# Substitutions in a minibinder against a cyanobacterial peptidoglycan binding-like protein

The target is a peptidoglycan binding-like domain-containing protein from Cyanobacteriota, and the sequence used may be only one domain of it.

Target sequence: MQLAERIGTQETISLEKLQNDSKLARELQQKLIDLGLLDPLADGKFGRFSTQALKDFQLLMKIEEEGLGKATIQALIEVKEVIPLQLSDNLASRIIKYMQSKNKNYFVARGKQRYNIIYIEGANADGVPNADKLNEWNDRRIVIEIAMGTPQIVGNWLATTEPGHYYTVNPMNPKGAARIAFGQYPAWQVGTHGNSEPHEALVQTGVVKLHRDRNKDGFRTGDPEDIGSHFGINQHWGYDNKLVDKASAGCLVGQTRQGHREFMQIIKQDRRYQLNNKYTFMSTIIAGDDLAKTVPA

Starting minibinder, 85 residues: MIDSDDYDSPENQAQKFFLYAQWLLQEMHREVRQEISDPEEQRRRLRELADMVRRALADFLAGVDSEAARAEALRQFDAALAELL

Structure prediction before any mutation:
Amino acid sequence: MQLAERIGTQETISLEKLQNDSKLARELQQKLIDLGLLDPLADGKFGRFSTQALKDFQLLMKIEEEGLGKATIQALIEVKEVIPLQLSDNLASRIIKYMQSKNKNYFVARGKQRYNIIYIEGANADGVPNADKLNEWNDRRIVIEIAMGTPQIVGNWLATTEPGHYYTVNPMNPKGAARIAFGQYPAWQVGTHGNSEPHEALVQTGVVKLHRDRNKDGFRTGDPEDIGSHFGINQHWGYDNKLVDKASAGCLVGQTRQGHREFMQIIKQDRRYQLNNKYTFMSTIIAGDDLAKTVPA
Amino acid sequence: MIDSDDYDSPENQAQKFFLYAQWLLQEMHREVRQEISDPEEQRRRLRELADMVRRALADFLAGVDSEAARAEALRQFDAALAELL
């Protein structure tokens, strides 16, 4: 390990030198990712996000170094968690336990004003599974912050992760209405959604996986799937509609305008977005019944 | 996630798209292993999904103004897939 080879040296590696050493930068980034202080994947380019993560690590460890010095290197090698997660049986903790389960192994952002966006299909506000009735708002849009060790729900809104009845019957794509597959995707940037009532939203700028068929015949190998970036699966508001209907053609939709304004206000405070307004937000889409099965209340 | 401040560089654009495709490929590999027990069927299914991801990657890369950067990203994806098969 290149970091371990440097324990015996007294030379501090400057941030400028890290920008010119892709192999060391990638190793350092991976440590910060493992701590939840930096988003995956490690690219070997030690830019502003990597620098923020390193400085956050040093602050939390009470290290006063500029760049990668002996104390920082030793701490990075020794520390498995800067602040241990303090998980309980509440919904926020259950979501984090689910995301970190070995079968999912989803990235969980740690730190103040670094937000985790989760959609839970077929769950009530308290996480109890519901009937997930067609054309109804049955899902949750949730934002979790782990500023220290305890997960906190900082937003929890009624939502849908699937098309309404109108587009289920009248799909815009002849292969059928779009339904984003469960998983984690770094696929959204702040932008504008809508033609008749434009509003700030998270617009799809990355790749997502969709299902086009509601056939539940077992293996996914026979089911029509689609993977791409041009679907327009945005995160927007649902116009205060009582039923989903025309509010979603397959987008991730919060029912109300006010709830969506709150959501956007929260996530725009994210320190990653503050560093670069082109920051690509991750979102995780999970099944409420699988949450209840995997991490019972 | 790509940490580069130079999103306009053809090399950085292509690497962003490759890492994104790699992320999806890794996630799909985990899913295939969970849902399918037969190793031969696992490989067949992963190839099907990887073909879809590769097409999405190629679509992104069409906007990258460097043939060398585009070619390297596809080579990296093919190498990543080969390691899983």

The modelled site on the target spans a mostly loop region from Asp39 to Ser50, a strand carrying Gln184 to Pro186, and a surface that includes Val207, Lys209 and Glu225 to Ser229. The binder meets it with an N-terminal loop and two helices. All structures and outcomes are computed predictions, with no laboratory measurement behind them.

## Trial 1. Position 27

Glutamine in place of Glu27, in the binder's first helix, is predicted to be advantageous. The glutamate only grazes target Tyr106 and Gln184, whereas glutamine lies against target Gly183 and Gln184 and hydrogen-bonds to the Gln184 backbone. An amide can donate as well as accept hydrogen bonds, which may suit this strand better than a carboxylate. Although binder Glu31 loses its salt bridge to target Lys209, this variant becomes the working design.

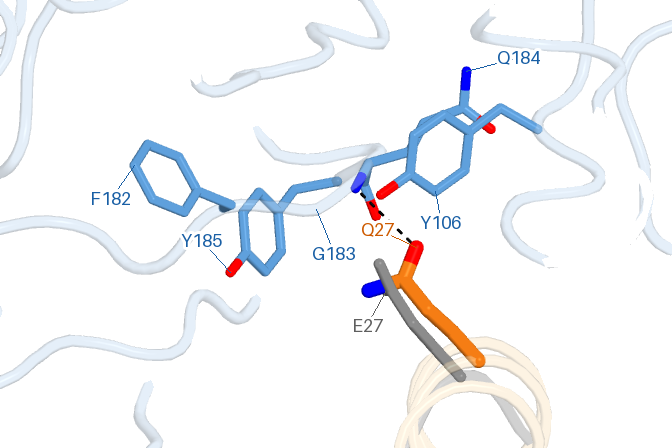
Glutamine (orange) in place of Glu27 (gray), with target residues including Gly183 and Gln184 in blue. Only one of the repeated predictions is pictured each time, with dashes for its possible hydrogen bonds; some don't hold up in repeat predictions, and the text doesn't count them.

## Trial 2. Position 20

With glutamine in place of Tyr20, also in the first helix, predicted affinity is higher. Tyrosine rests on target Pro186 and hydrogen-bonds to target Thr280; glutamine instead bonds to the Pro186 backbone. Binder Met1 also gains contacts, including a main-chain hydrogen bond with target Pro40, so the benefit may not be wholly local. The substitution is carried forward.

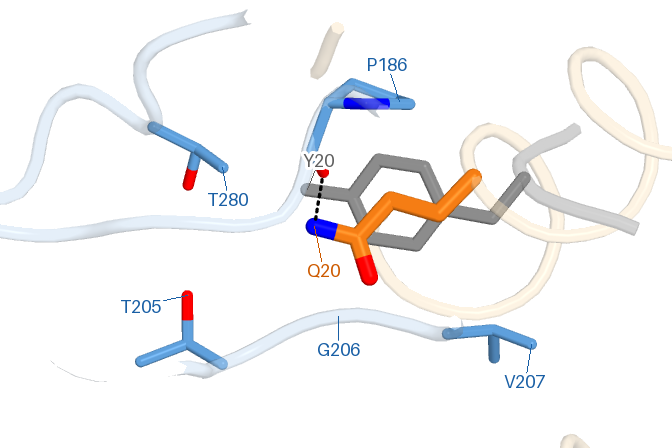
Glutamine in place of Tyr20, with target Pro186, Gly206 and Thr280.

## Trial 3. Position 7

Glutamine in place of Tyr7, in the binder's N-terminal loop, scores level with the working design. The ring lies against target Asn276 and Lys278, while glutamine only brushes Asn276. This aromatic contact appears dispensable, but the substitution is not retained.

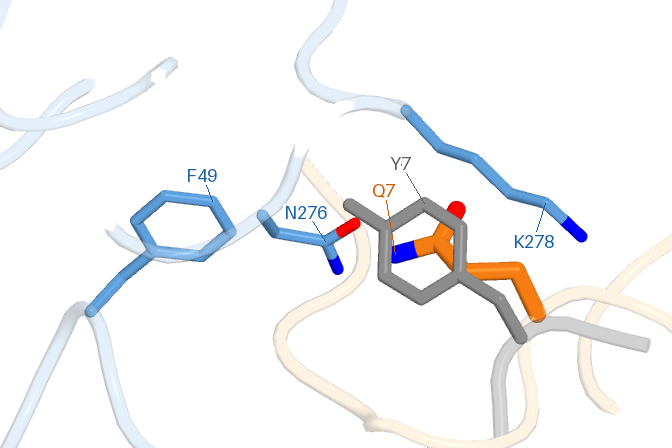
Glutamine in place of Tyr7, with target Phe49, Asn276 and Lys278.

## Trial 4. Position 60

Aspartate in place of Phe60, in the second helix, is computed to be favorable. Phenylalanine covers target Thr205, Gly206, Val207 and Ser229, and aspartate trades that coverage for a hydrogen bond to Ser229. These partly polar loops may accommodate a short polar group more readily than a bulky ring. Asp60 joins Gln20 and Gln27 in the working design.

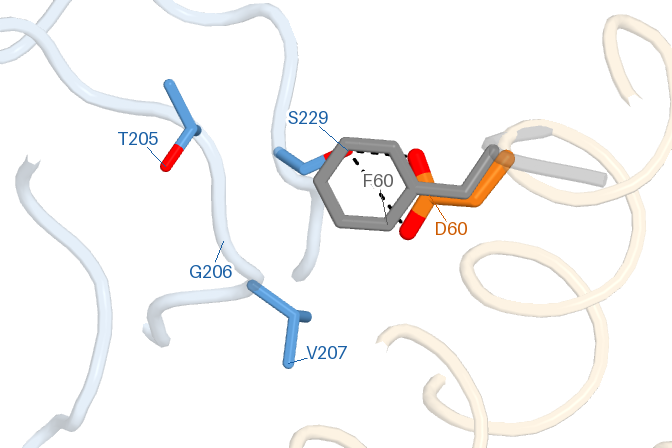
Aspartate in place of Phe60, with target Thr205 to Val207 and Ser229.

## Trial 5. Position 45

Tyrosine in place of Arg45, in the second helix, is predicted to be tolerated, without gain. Arginine forms a salt bridge with target Glu225 but sits near the like charge of target Lys209. Tyrosine hydrogen-bonds to Glu225, and binder Glu31 regains its pairing with Lys209. These changes may offset one another, and Arg45 stays.

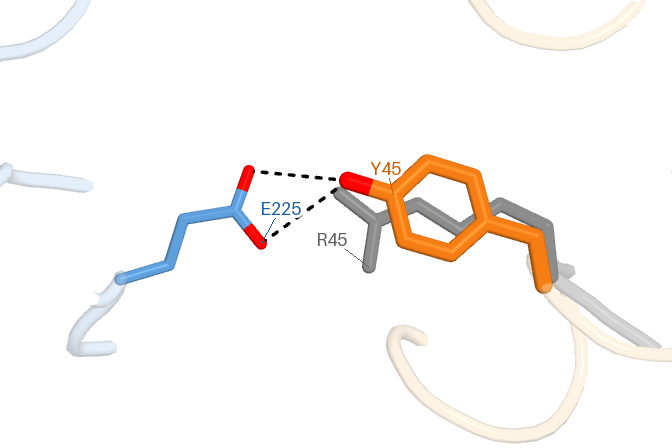
Tyrosine in place of Arg45, with target Glu225.

## Trial 6. Position 34

Leucine in place of Gln34, late in the first helix, leaves predicted affinity essentially unchanged. Both side chains lean on target Asn103, suggesting that this contact does not need the binder's amide. The working design keeps glutamine.

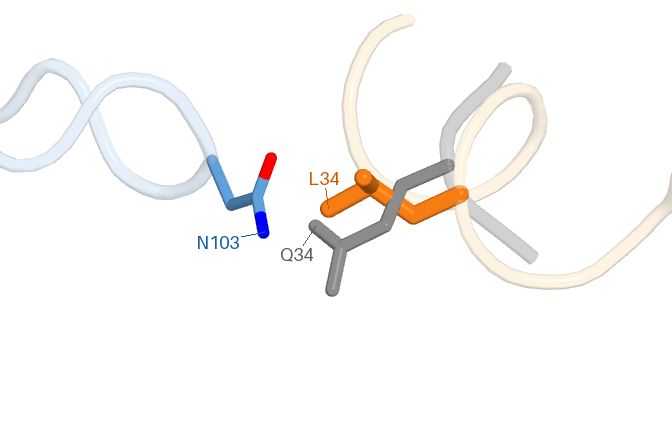
Leucine in place of Gln34, with target Asn103.

## Trial 7. Position 2

Serine in place of Ile2, in the N-terminal loop, is computed to be neutral. Isoleucine scarcely reaches target Asp43 and Phe49, whereas serine hydrogen-bonds to Asp43. Binder Asp8 meanwhile loses its salt bridge to target Lys278, possibly cancelling any benefit. Serine is not adopted.

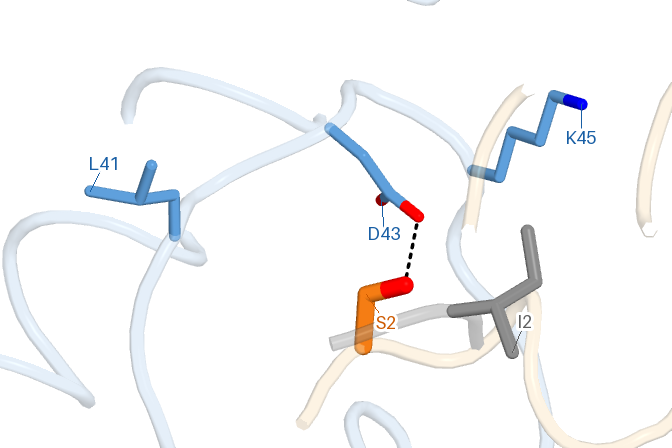
Serine in place of Ile2, with target Leu41, Asp43 and Lys45.

## Trial 8. Position 3

Histidine in place of Asp3 scores about the same as the working design. The aspartate hydrogen-bonds to the target backbone from Gly47 to Ser50, as carboxylates often do at the start of a helix. Histidine instead bonds to target Asp39 and the Thr280 backbone, while binder Asp5 takes up contacts with target Gly47 and Arg48. The binder's loop seems to compensate by rearranging. Asp3 is retained.

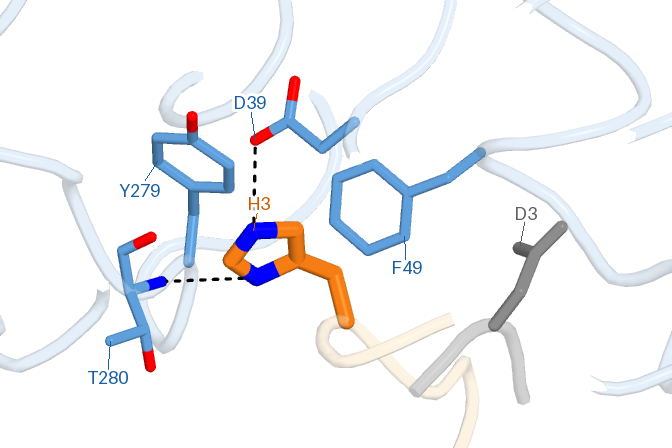
Histidine in place of Asp3, with the old binder laid onto the new pose beside target Asp39, Phe49, Tyr279 and Thr280.

## Trial 9. Position 49

Valine in place of Leu49, in the second helix, is predicted to be tolerated but is not kept. Leucine makes only marginal contact with target Lys209, Glu225 and Ile227, and the shorter valine makes none that persists. There is probably little to lose here.

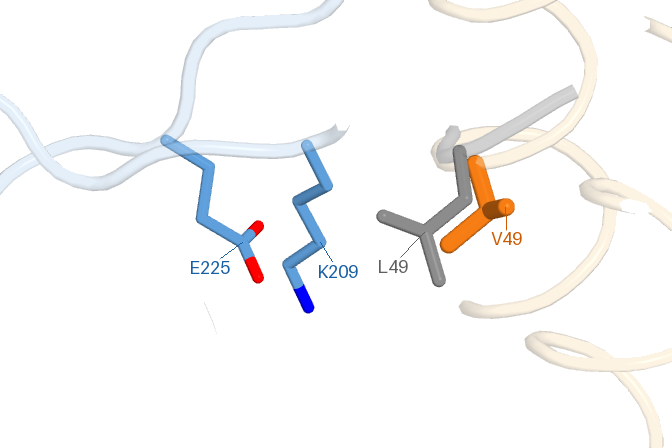
Valine in place of Leu49, with target Lys209 and Glu225.

## Trial 10. Position 45

With valine in place of Arg45, predicted affinity holds steady. Valine gives up the salt bridge to target Glu225 and has no lasting target contact, while binder Glu31 again pairs with target Lys209. As with tyrosine, one charge pair may stand in for another. The working design is unchanged.

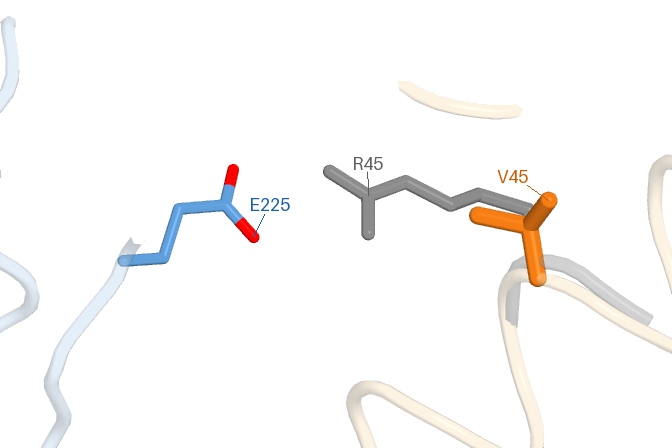
Valine in place of Arg45, with target Glu225.

## Trial 11. Position 5

Tyrosine in place of Asp5, in the N-terminal loop, is computed to be neutral and is set aside. The salt bridge to target Arg48 disappears, and the ring settles against target Thr280. This again suggests that the loop has several comparable arrangements.

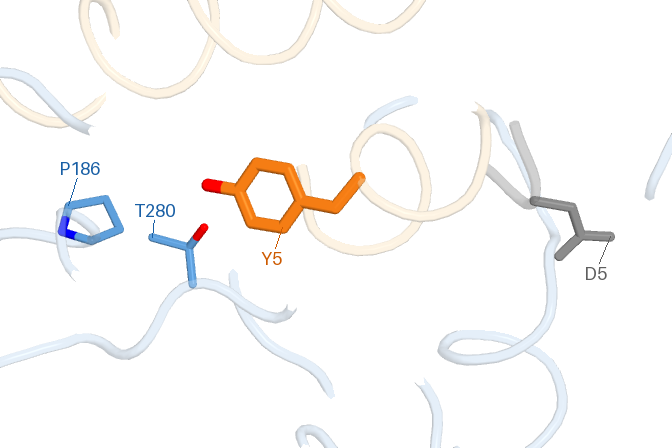
Tyrosine in place of Asp5, with the old binder laid onto the new pose beside target Pro186 and Thr280.

## Trial 12. Position 21

Tryptophan in place of Ala21, in the first helix, is predicted to be severely damaging. Alanine just reaches target Val207, whereas the indole presses against target Val207, Ile227 and Gly228. Binder Trp23 and Gln26, however, lose their respective packing against target Gln184 and Leu41. The added bulk plausibly disturbs the seating of the helix, and Ala21 stays.

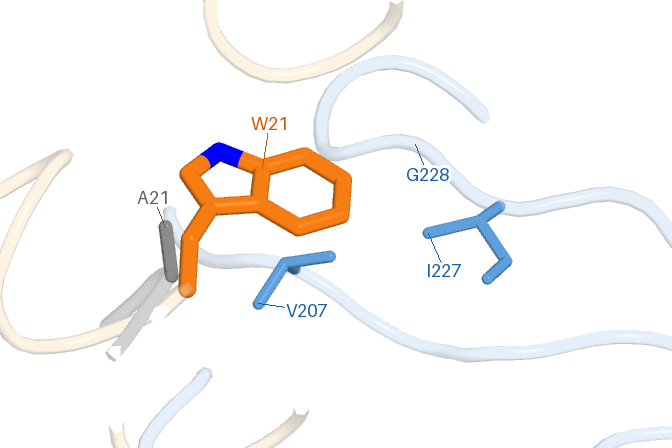
Tryptophan in place of Ala21, with target Val207, Ile227 and Gly228.

## Trial 13. Position 7

Leucine in place of Tyr7 scores on a par with the working design. It preserves contact with target Lys278 but not Asn276. Like glutamine, it suggests that no ring is required here, and it is not carried forward.

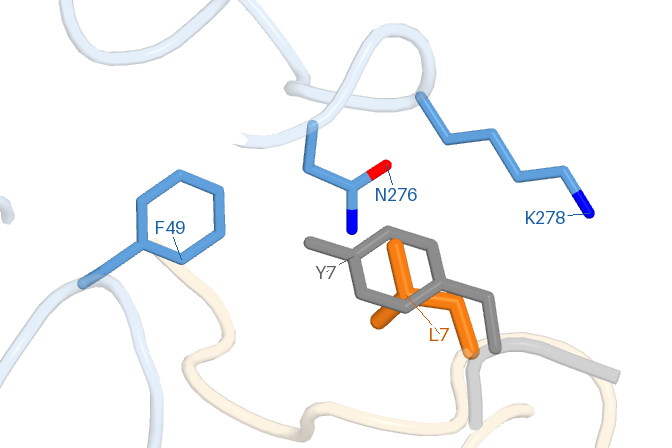
Leucine in place of Tyr7, with target Phe49, Asn276 and Lys278.

## Trial 14. Position 20

With isoleucine in place of Gln20, predicted affinity is far lower. The branched, nonpolar side chain cannot reproduce the hydrogen bond to the backbone of target Pro186, and it only skims target Leu41. Binder Met1 and Asp3 also lose their respective bonds to target Pro40 and Gly47. Removing a polar anchor may therefore loosen the wider interface. Gln20 is kept.

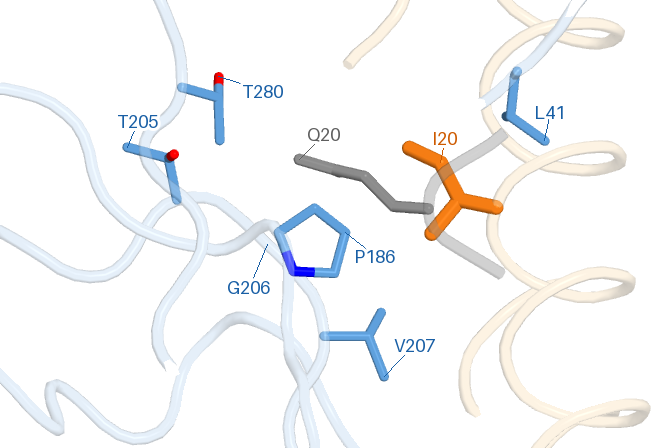
Isoleucine in place of Gln20, with target Leu41, Pro186 and Thr280.

## Trial 15. Position 34

Methionine in place of Gln34 is predicted to be tolerated. Its flexible side chain meets target Asn103 much as glutamine does, with no contact changes elsewhere. It offers no advantage and is not adopted.

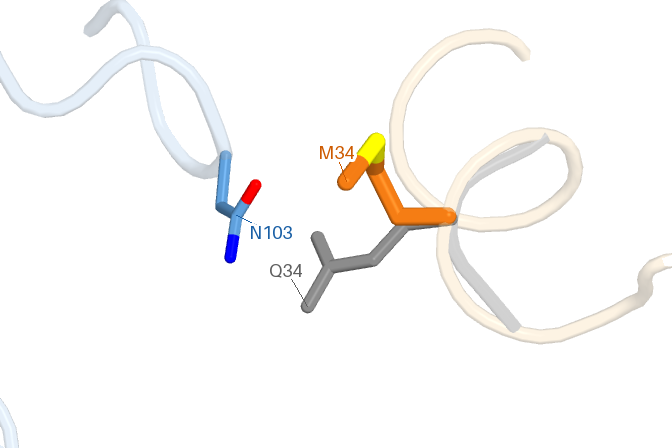
Methionine in place of Gln34, with target Asn103.

## Trial 16. Position 34

Glutamate in place of Gln34 makes no appreciable difference to predicted affinity. It keeps the contact with target Asn103 and adds a hydrogen bond to it, perhaps one worth little in competition with water. Glutamine remains.

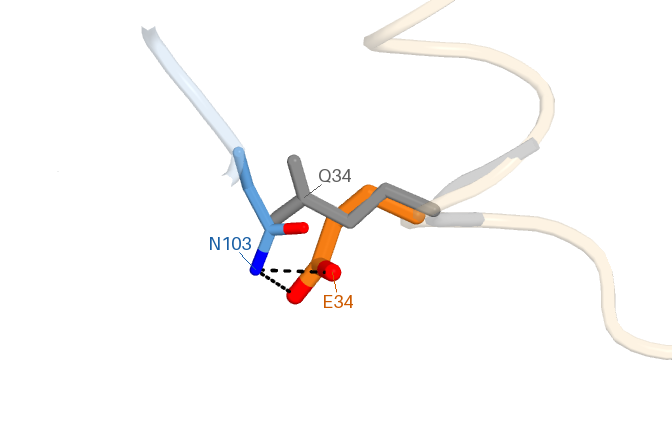
Glutamate in place of Gln34, with target Asn103.

## Trial 17. Position 20

Tyrosine in place of Gln20, a return to the starting residue, scores below the working design. The bond to the backbone of target Pro186 gives way to ring contacts with Pro186 and Thr280 and a hydrogen bond to the latter. These may partly compensate, which would explain why tyrosine costs less than isoleucine. The substitution is not retained.

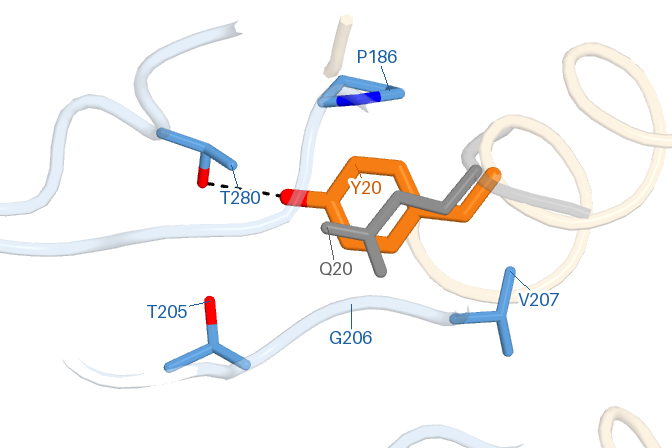
Tyrosine in place of Gln20, with target Pro186, Gly206 and Thr280.

## The final design

The best design overall is that of trial 4, with glutamine in place of both Tyr20 and Glu27 and aspartate in place of Phe60. It scores far above the starting design, and its interface is predicted with confidence.

Final sequence: MIDSDDYDSPENQAQKFFLQAQWLLQQMHREVRQEISDPEEQRRRLRELADMVRRALADDLAGVDSEAARAEALRQFDAALAELL

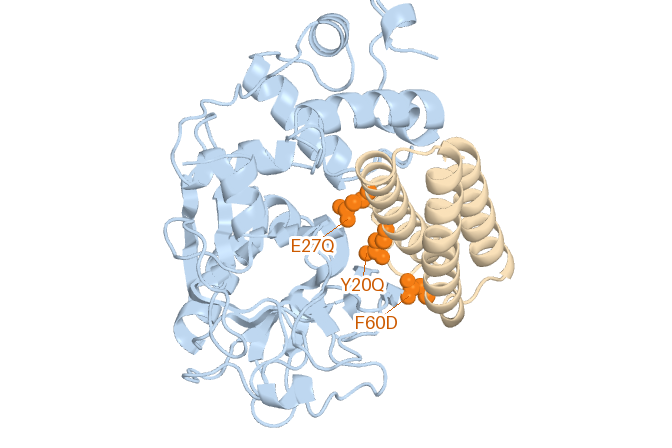
The final complex, with the target pale blue, the binder pale orange and the side chains that differ from the start as orange spheres.

## What the predictions favor

The predictions favor a first helix that hydrogen-bonds to the target backbone at Gln184 and Pro186, through binder Gln20, Trp23 and Gln27. Around these bonds, binder Trp23 nestles among target Pro40, Leu41, Phe107, Pro186 and Met282, while binder Leu19 and Leu24 meet target Leu41 and Val207, respectively. Met52, Val53 and Ala56 of the second helix cover target Ile227. These nonpolar binder residues are not varied, so their importance is inferred from structure alone. At binder position 60, a short polar aspartate facing target Ser229 is preferred to phenylalanine.

Binder positions 2, 3, 5, 7, 34, 45 and 49 accept the substitutions tried, and new hydrogen bonds there bring no computed gain. The predictions favor keeping position 21 small and position 20 a glutamine, avoiding tryptophan at the former and tyrosine or, especially, isoleucine at the latter.